Fitting a helical minibinder to a biotin/lipoyl-binding protein

This site on a biotin/lipoyl-binding protein from the Bacteroidota/Chlorobiota group poses a problem of mixed chemistry. Its strands present a broad nonpolar surface with charges at the edges, while a helix sets acidic groups beside oily ones. A binder must cover the hydrocarbon while leaving polar groups either water or a partner. All structures and binding effects described here come from computation, not measurement.

Target sequence: MSTHPLPDGTYRAEVGDRTFELRLEGDTLFIDGRSVSYSFEPLSDACFSLLLEGRSLPVVVEELPGGRMRVTARGRRAEVRVKDEQDLLLERFGMAGGSTAAEREVRAPMPGLVLSVQVEAGQTVRKGDTLLVLEAMKMENELRAPGEAVVASVHVAPGDAVGKNALLVTFE

Starting binder sequence: MNWREVGKMFEVMLETMSPEEARKEMEKLLEEAREEIEKIISKEDLRNIRAFIGSLAVYLEYFP

Predicted complex (target, then binder):
Amino acid sequence: MSTHPLPDGTYRAEVGDRTFELRLEGDTLFIDGRSVSYSFEPLSDACFSLLLEGRSLPVVVEELPGGRMRVTARGRRAEVRVKDEQDLLLERFGMAGGSTAAEREVRAPMPGLVLSVQVEAGQTVRKGDTLLVLEAMKMENELRAPGEAVVASVHVAPGDAVGKNALLVTFE
Amino acid sequence: MNWREVGKMFEVMLETMSPEEARKEMEKLLEEAREEIEKIISKEDLRNIRAFIGSLAVYLEYFP
């Protein structure tokens, strides 16, 4: 037995237009509250064997910037974003500013009201520079530049109400 | 690490201190939690967990 132990927790995975919520408790995986049997074994540096309820899927996984990855299986290739409980907590409180410098978009981590916008298209920003202020949960949340970048466009203005994942700022 | 308790602690911080102070304290707590997790689970195992979750999502979406 050389199956790696997995930490308990809730994970969110975004692929295509779908979002999946997955929960691990000990050696048990839950999908929408239903327990499933599984096995996930490394075969080599980037290659894994996924077994889910007796069905096998060999996969190749390539890590991408920004918490994303590219999964290739049976001639199909898909990009997936995986968020663990820390990512979900940071998202809930508007603290998801840990994007790499290669991240090209800033999206609203939660619904809120845009109070101010402190950048404009063409502006060079450094990591930690305030981009805009979003009012959520009765507090002001500063959304900050994830790294050194040039602002390509700003998609919101003060006074705008935005939903979760609304596109706010794009970088070149 | 009990992420529900961490969330509750942050809610209290937001009620009792400025947003900037709360963010700084939360970042400190999260780094301490990461360090604790890394004592139990190797960096390779953490990467494999993310690979597992991502592969599972692709399976569920495209190979149900």
């Amino acid at each position: 037995m050389s199956t790696h132990p997995l930490p308990d927790g809730t994970y969110r995975a975004e692929v295509g237009d779908r979002t999946f919520e997955l929960r691990l408790e000990g050696d048990t995986l839950f999908i929408d509250g239903r327990s499933v049997s599984y096995s996930f074994e490394p075969l080599s540096d980037a290659c894994f064997s996924l077994l889910l309820e007796g069905r096998s899927l060999p996969v190749v996984v390539e890590e991408l910037p920004g918490g994303r990855m590219r999964v290739t299986a049976r001639g199909r290739r898909a990009e997936v974003r995986v968020k663990d409980e820390q990512d979900l907590l940071l998202e809930r409180f508007g603290m998801a500013g840990g994007s790499t410098a290669a991240e090209r978009e800033v999206r609203a981590p939660m619904p809120g009201l845009v109070l101010s916008v402190q950048v404009e298209a063409g502006q060079t920003v450094r990591k930690g520079d305030t981009l805009l202020v979003l009012e959520a949960m009765k507090m002001e949340n500063e959304l900050r530049a994830p790294g050194e970048a040039v602002v390509a466009s700003v998609h919101v203005a003060p006074g705008d109400a935005v939903g979760k994942n609304a596109l706010l700022v794009t970088f070149e | 690490m009990n992420w529900r308790e961490v969330g509750k602690m942050f809610e209290v911080m937001l009620e009792t201190m400025s947003p900037e102070e709360a963010r700084k304290e939360m970042e400190k707590l999260l780094e301490e939690a990461r360090e604790e997790i890394e004592k139990i689970i190797s960096k390779e195992d953490l990467r494999n967990i993310r690979a597992f979750i991502g592969s599972l999502a692709v399976y569920l979406e495209y190979f149900p």

The binder has 64 residues. Its first two helices meet the target's helical segment, and its third lies against the strands. Each design mutates the baseline, meaning the best binder so far, and is compared with it.

Design 1. Is binding preserved, improved or reduced after mutating leucine 56 to isoleucine?

Prediction: Preserved. In the third helix, Leu56 contacts target Leu22, Leu29 and Leu52. Isoleucine keeps the first two and trades Leu52 for target Ile31 and Leu50, suggesting that this oily patch accepts either shape. The baseline is unchanged.

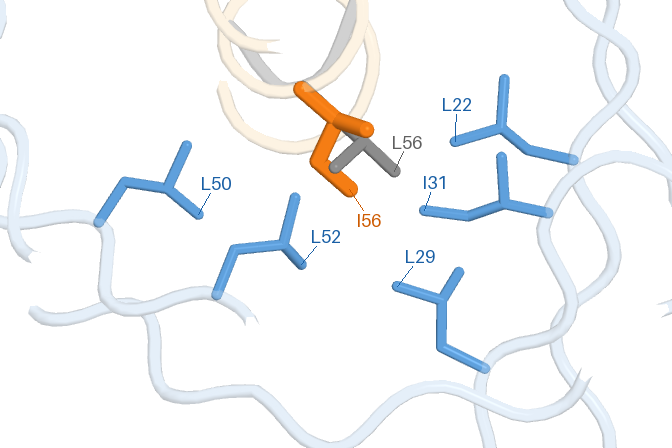
Leucine 56 (gray) to isoleucine (orange), with target Leu22, Leu29, Ile31, Leu50 and Leu52 in blue. Throughout, dashed lines are the polar contacts of just the one model drawn; the text follows the consensus of the predictions, so the two can differ.

Design 2. Does the leucine 14 to alanine variant hold onto the target as well as before?

Prediction: Yes, and even better. Leu14, in the first helix, rests against target Phe93, which alanine hardly reaches. However, binder Met26 now meets Phe93, and binder Phe10 meets target Leu89. Some contacts are lost elsewhere, but the smaller residue may let its neighbours settle closer. The mutation is carried forward.

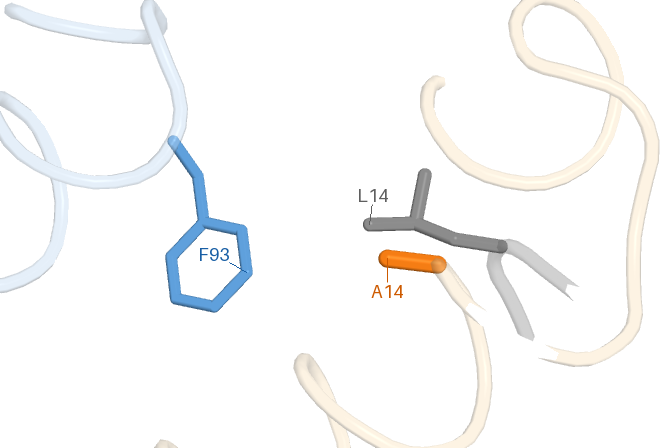
Leucine 14 to alanine beside target Phe93, with the old binder laid onto the new pose.

Design 3. How does arginine 34 to glutamate affect complex formation?

Prediction: Complex formation is essentially unaffected. Arg34, in the second helix, lies against target Gln86 and hydrogen bonds to it. Glutamate also makes a hydrogen bond, plausibly because the glutamine amide can both donate and accept. The baseline keeps arginine.

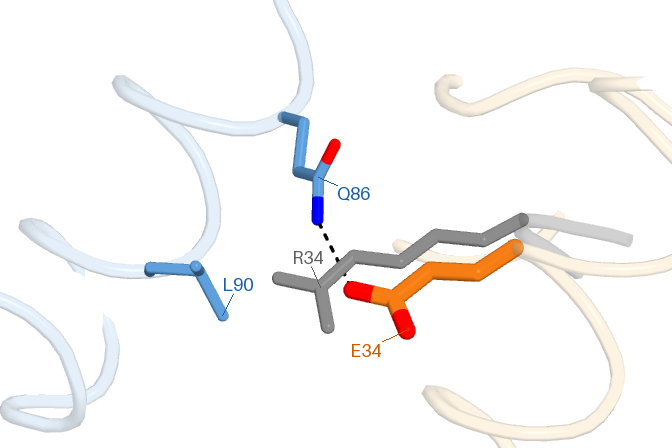
Arginine 34 to glutamate, with target Gln86 and Leu90.

Design 4. Is binding preserved, improved or reduced by leucine 30 to aspartate with arginine 47 to alanine?

Prediction: Greatly reduced. In the baseline, Leu30 of the second helix touches target Leu90, and Arg47 of the third forms a salt bridge with target Glu63. The variant cannot be placed reliably on the target. A charge beside Leu90 is probably costly, though the two effects are not separated. Neither mutation is kept.

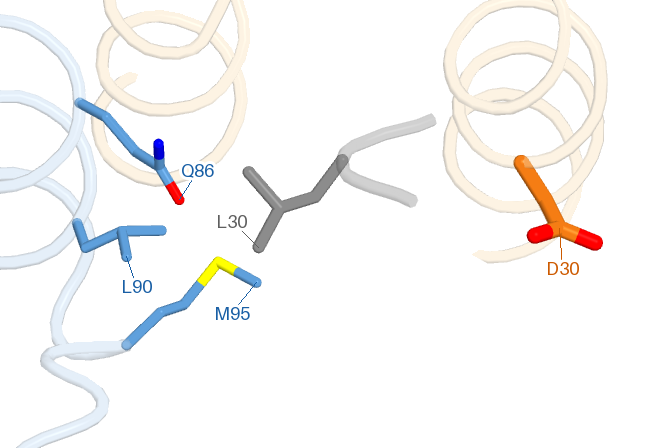
Leucine 30 to aspartate, laid onto the earlier pose, with target Gln86, Leu90 and Met95.

Design 5. With arginine 47 to leucine and isoleucine 49 to alanine, does the binder hold on as well as before?

Prediction: Yes, better still. Leu47 gives up the salt bridge to target Glu63. Nearby in the third helix, Ala49 keeps isoleucine's contacts with target Leu6 and Pro7 but loses Tyr11 and Leu24. These losses do not explain the gain, and neither mutation can be credited alone. Both enter the baseline.

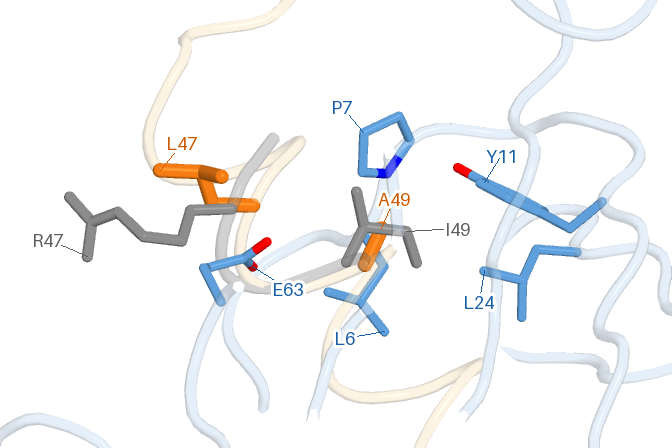
Arginine 47 to leucine and isoleucine 49 to alanine, with target Leu6, Pro7, Tyr11, Leu24 and Glu63.

Design 6. What do leucine 46 to arginine and alanine 51 to phenylalanine do to complex formation?

Prediction: They leave it about the same. Leu46, early in the third helix, only grazes the target, whereas arginine forms salt bridges with target Asp84 and Asp87 and a hydrogen bond with Gln86. Phe51 retains alanine's contacts with target Phe40, Phe48 and Val61, adding Glu63 and Met69. Binder Arg34 loses target Gln86, which may offset these gains. The baseline stands.

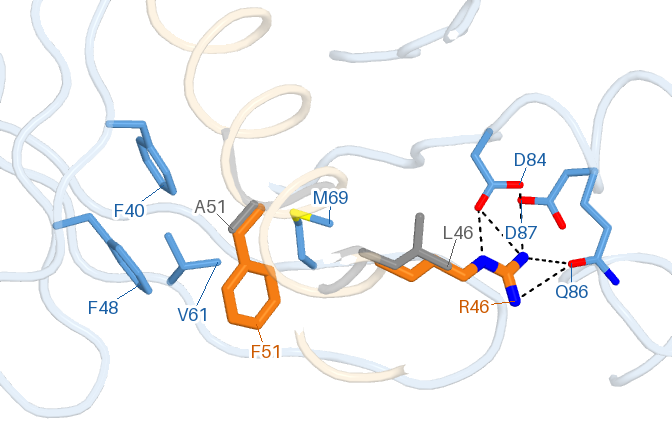
Leucine 46 to arginine and alanine 51 to phenylalanine, with target Phe40, Phe48, Met69, Asp84 and Asp87.

Design 7. Is binding preserved, improved or reduced following phenylalanine 63 to arginine?

Prediction: Preserved. At the end of the third helix, Phe63 lies against target Leu57, Ala73, Arg74 and Arg76. Arginine finds no lasting partner, so the ring seems to contribute less than its contacts suggest. The mutation is not adopted.

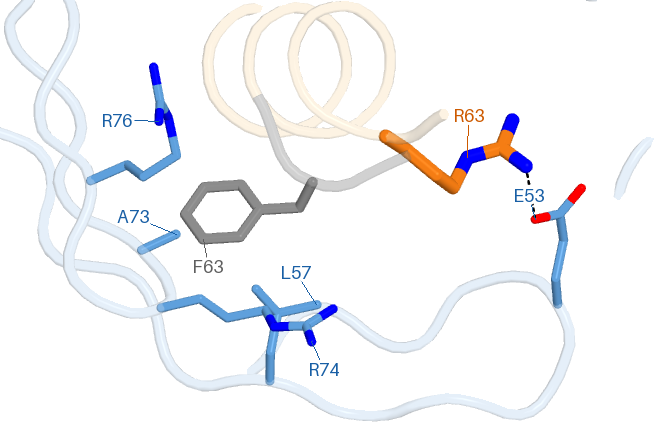
Phenylalanine 63 to arginine, with target Glu53, Leu57, Ala73, Arg74 and Arg76.

Design 8. Does a variant with tryptophan 3 to tyrosine and phenylalanine 10 to leucine hold on as well as the baseline?

Prediction: No, it holds on far less well. Both positions are in the first helix. Tyr3 touches target Glu85, Gln86 and Leu89 just as tryptophan does, while Leu10 keeps target Leu89 and Phe93 but loses Met95. The larger aromatics may cover this surface more fully, although such modest contact changes hardly account for the drop. Both mutations are discarded.

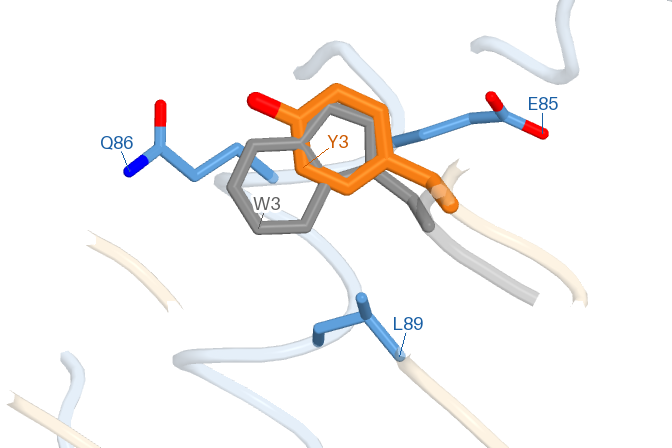
Tryptophan 3 to tyrosine, with target Glu85, Gln86 and Leu89.

Design 9. How does complex formation respond to phenylalanine 10 to tyrosine with alanine 57 to phenylalanine?

Prediction: It is strongly disfavoured. Baseline Phe10 meets target Leu89, Phe93 and Met95, and Ala57 in the third helix faces target Phe20. No dependable bound structure emerges for the variant. A ring at 57 may crowd the strands, or the hydroxyl at 10 may suit its oily surroundings poorly. The baseline stays.

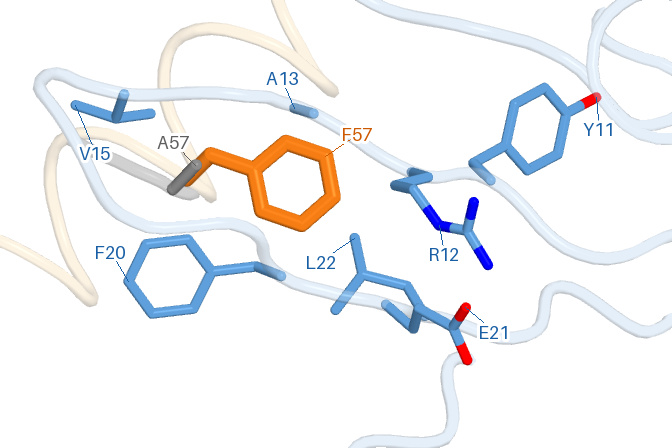
Alanine 57 to phenylalanine, with target Tyr11, Ala13, Val15, Phe20 and Leu22.

Design 10. Is binding preserved, improved or reduced by phenylalanine 63 to isoleucine with proline 64 to asparagine?

Prediction: Improved. Ile63 keeps target Ala73 and Arg74 but lets go of Leu57 and Arg76. The terminal Pro64 only brushes target Arg55, and asparagine makes no persistent contact. The contacts offer no clear reason for the improvement. The pair is carried forward.

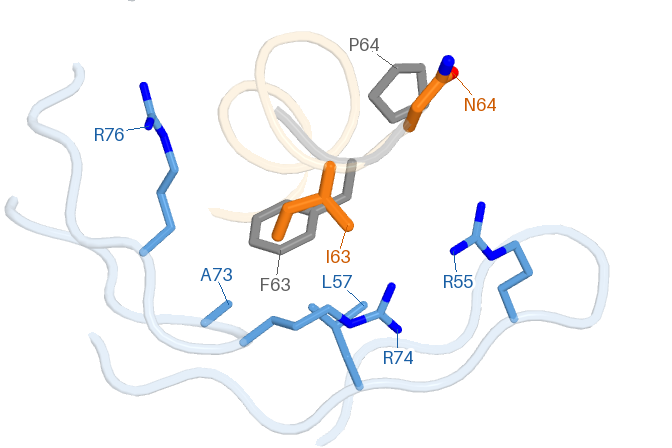
Phenylalanine 63 to isoleucine and proline 64 to asparagine, with target Arg55, Leu57, Ala73, Arg74 and Arg76.

Design 11. Does the isoleucine 53 to tryptophan variant hold onto the target as well as before?

Prediction: No, much less well. Ile53, midway along the third helix, sits among target Tyr11, Leu22, Leu24 and Val82. Tryptophan keeps these and adds Leu29. Binder Arg50 gains contacts too, but hydrogen bonds from binder Arg34 to target Gln86 and from binder Asp45 to target His4 disappear. The bulky ring may shift how the binder sits. Isoleucine remains.

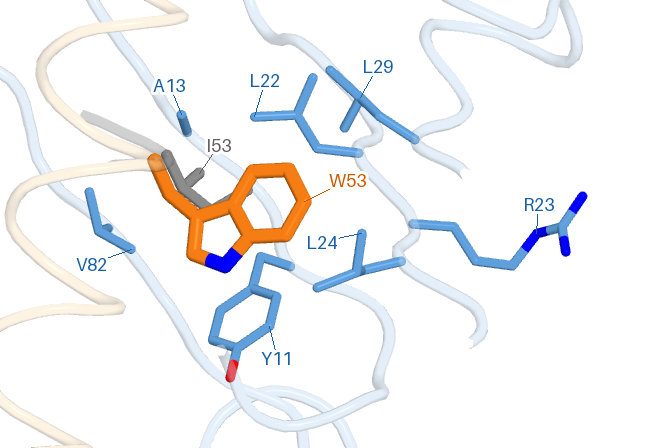
Isoleucine 53 to tryptophan, with target Tyr11, Leu22, Leu24, Leu29 and Val82.

Design 12. What happens to complex formation with arginine 50 to phenylalanine and tyrosine 62 to methionine?

Prediction: It is disfavoured. In the third helix, Arg50 forms salt bridges with target Asp84 and Asp87 and a hydrogen bond to the Val82 backbone. Phenylalanine touches target Tyr11, Val82 and Asp84 but cannot supply those bonds. Met62 keeps target Arg76 and exchanges Val15 and Ala78 for Arg74, while binder Glu61 loses its salt bridge to target Arg18. Either mutation could be responsible, and neither is retained.

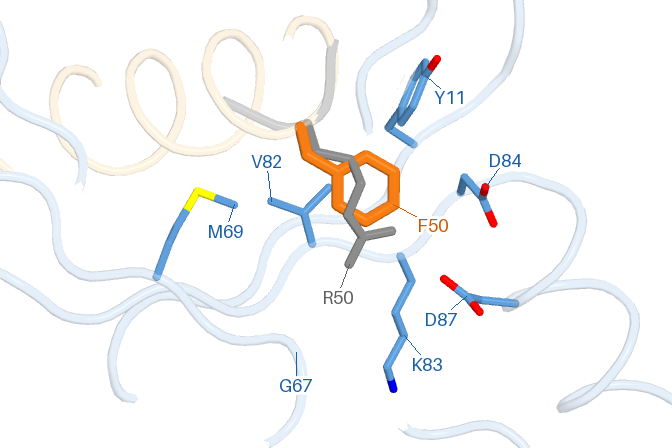
Arginine 50 to phenylalanine, with target Tyr11, Val82, Asp84 and Asp87.

Design 13. Is binding preserved, improved or reduced after mutating arginine 34 to proline?

Prediction: Sharply reduced. Arg34 hydrogen bonds to target Gln86, whereas the variant has no trustworthy placement. Since glutamate is tolerated here, losing the positive charge is an unlikely cause. Proline lacks both a polar side chain and a backbone amide hydrogen, and probably disrupts the second helix. The baseline is unchanged.

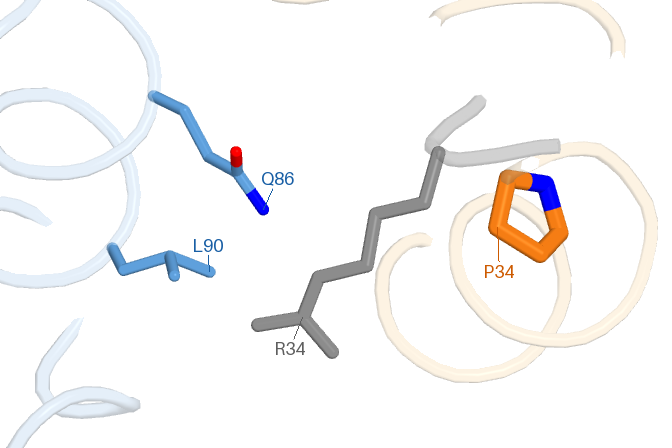
Arginine 34 to proline, with target Gln86 and Leu90.

Design 14. With methionine 26 to arginine and phenylalanine 52 to methionine, does the binder hold on as well as before?

Prediction: No, it holds on less well. Arg26 retains methionine's contacts with target Phe93 and Met95 but brings a charge to them. In the third helix, Phe52 spans target Leu6, Leu24, Leu29, Tyr38, Phe40 and Leu50, and methionine misses Leu29 and Leu50. The charge, the thinner packing or both may be at fault. The pair is dropped.

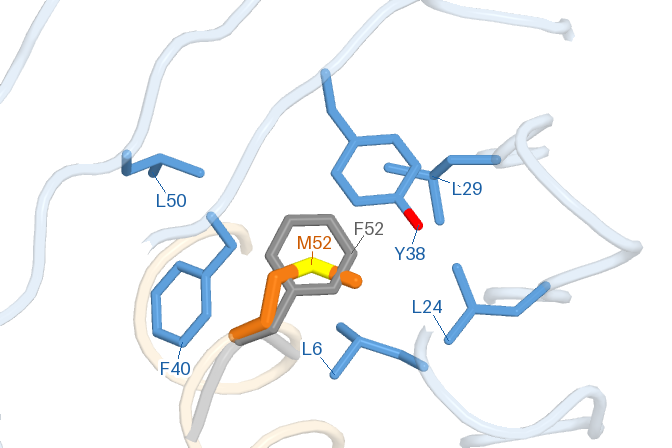
Phenylalanine 52 to methionine, with target Leu6, Leu24, Leu29, Tyr38, Phe40 and Leu50.

Design 15. How do alanine 51 to phenylalanine and glycine 54 to methionine affect complex formation?

Prediction: It is strongly disfavoured. Gly54 of the third helix lightly touches target Met69, Val71, Val80 and Val82, while the variant's position is too uncertain to assign contacts. Phe51 is tolerated in design 6, albeit with a different partner, so suspicion falls on a lack of room for Met54. Neither mutation is kept.

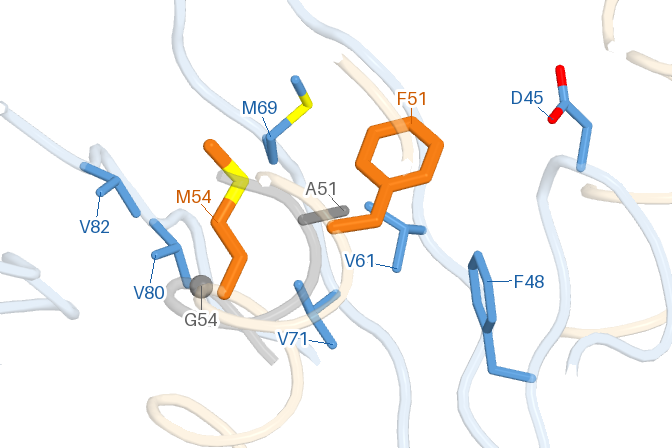
Alanine 51 to phenylalanine and glycine 54 to methionine, with target Phe48, Val61, Met69, Val71, Val80 and Val82.

Design 16. Is binding preserved, improved or reduced by glutamate 27 to serine with glycine 54 to tryptophan?

Prediction: Greatly reduced. No convincing bound arrangement is found. Glu27, in the second helix, scarcely reaches target Met95, so the likelier problem is a large ring where glycine faces the strands. An effect of serine on the helix cannot be excluded. The baseline stands.

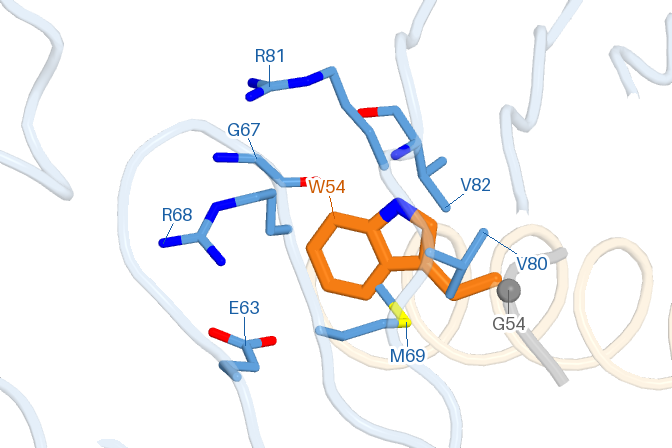
Glycine 54 to tryptophan, laid onto the earlier pose, with target Met69, Val80 and Val82.

Design 17. Does a variant with alanine 51 to glycine and leucine 60 to tyrosine hold on as well as the baseline?

Prediction: No, its hold is weaker. Glycine largely gives up alanine's packing against target Phe40, Phe48 and Val61. Later in the third helix, Tyr60 keeps leucine's contact with target Phe20 and adds Ile31 and Leu52. Glycine may leave a gap or loosen the helix, though tyrosine could also contribute. Neither is adopted.

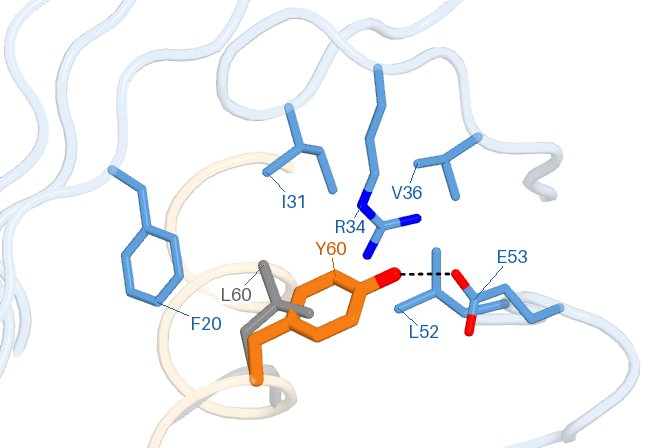
Leucine 60 to tyrosine, with target Phe20, Ile31 and Leu52.

The best binder overall is design 10, predicted to bind far better than the start. It carries leucine 14 to alanine, arginine 47 to leucine, isoleucine 49 to alanine, phenylalanine 63 to isoleucine and proline 64 to asparagine.

Final binder sequence: MNWREVGKMFEVMAETMSPEEARKEMEKLLEEAREEIEKIISKEDLLNARAFIGSLAVYLEYIN

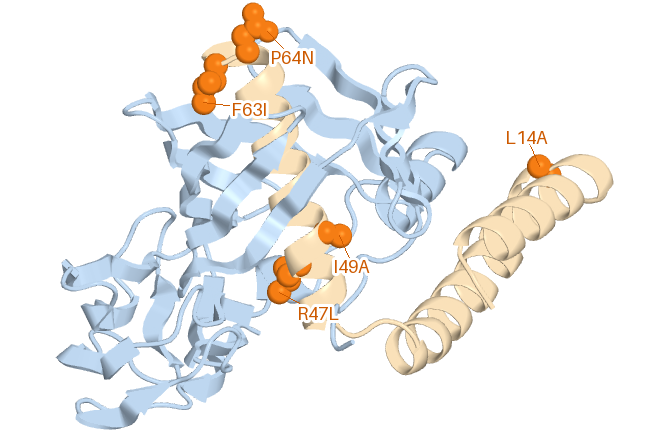
The final complex, with the target pale blue, the binder pale orange and side chains that differ from the start as orange spheres.

The predictions favour a largely nonpolar third helix whose side chains match the space along the target's strands. On the binder, this means an aromatic ring at 52, medium aliphatic residues at 53 and 56, and probably glycine at 54 and alanine at 57. Binder Val58, Tyr59 and Tyr62 extend this surface. Against the target's helical segment, they favour the binder's large aromatics Trp3 and Phe10, nonpolar Met26 and Leu30, and a small residue at 14. At the edges, binder Arg50 pairs with target Asp84 and Asp87, and binder Glu61 with target Arg18, while binder positions 47, 49, 63 and 64 accept change.

The predictions argue against tryptophan at 53 and proline at 34. More tentatively, because the evidence comes from paired mutations, they discourage bulk at 54 or 57, charge at 26 or 30, and glycine at 51. Avoid enlarging side chains merely to add contacts, since the modelled gains on this target all come with a smaller side chain.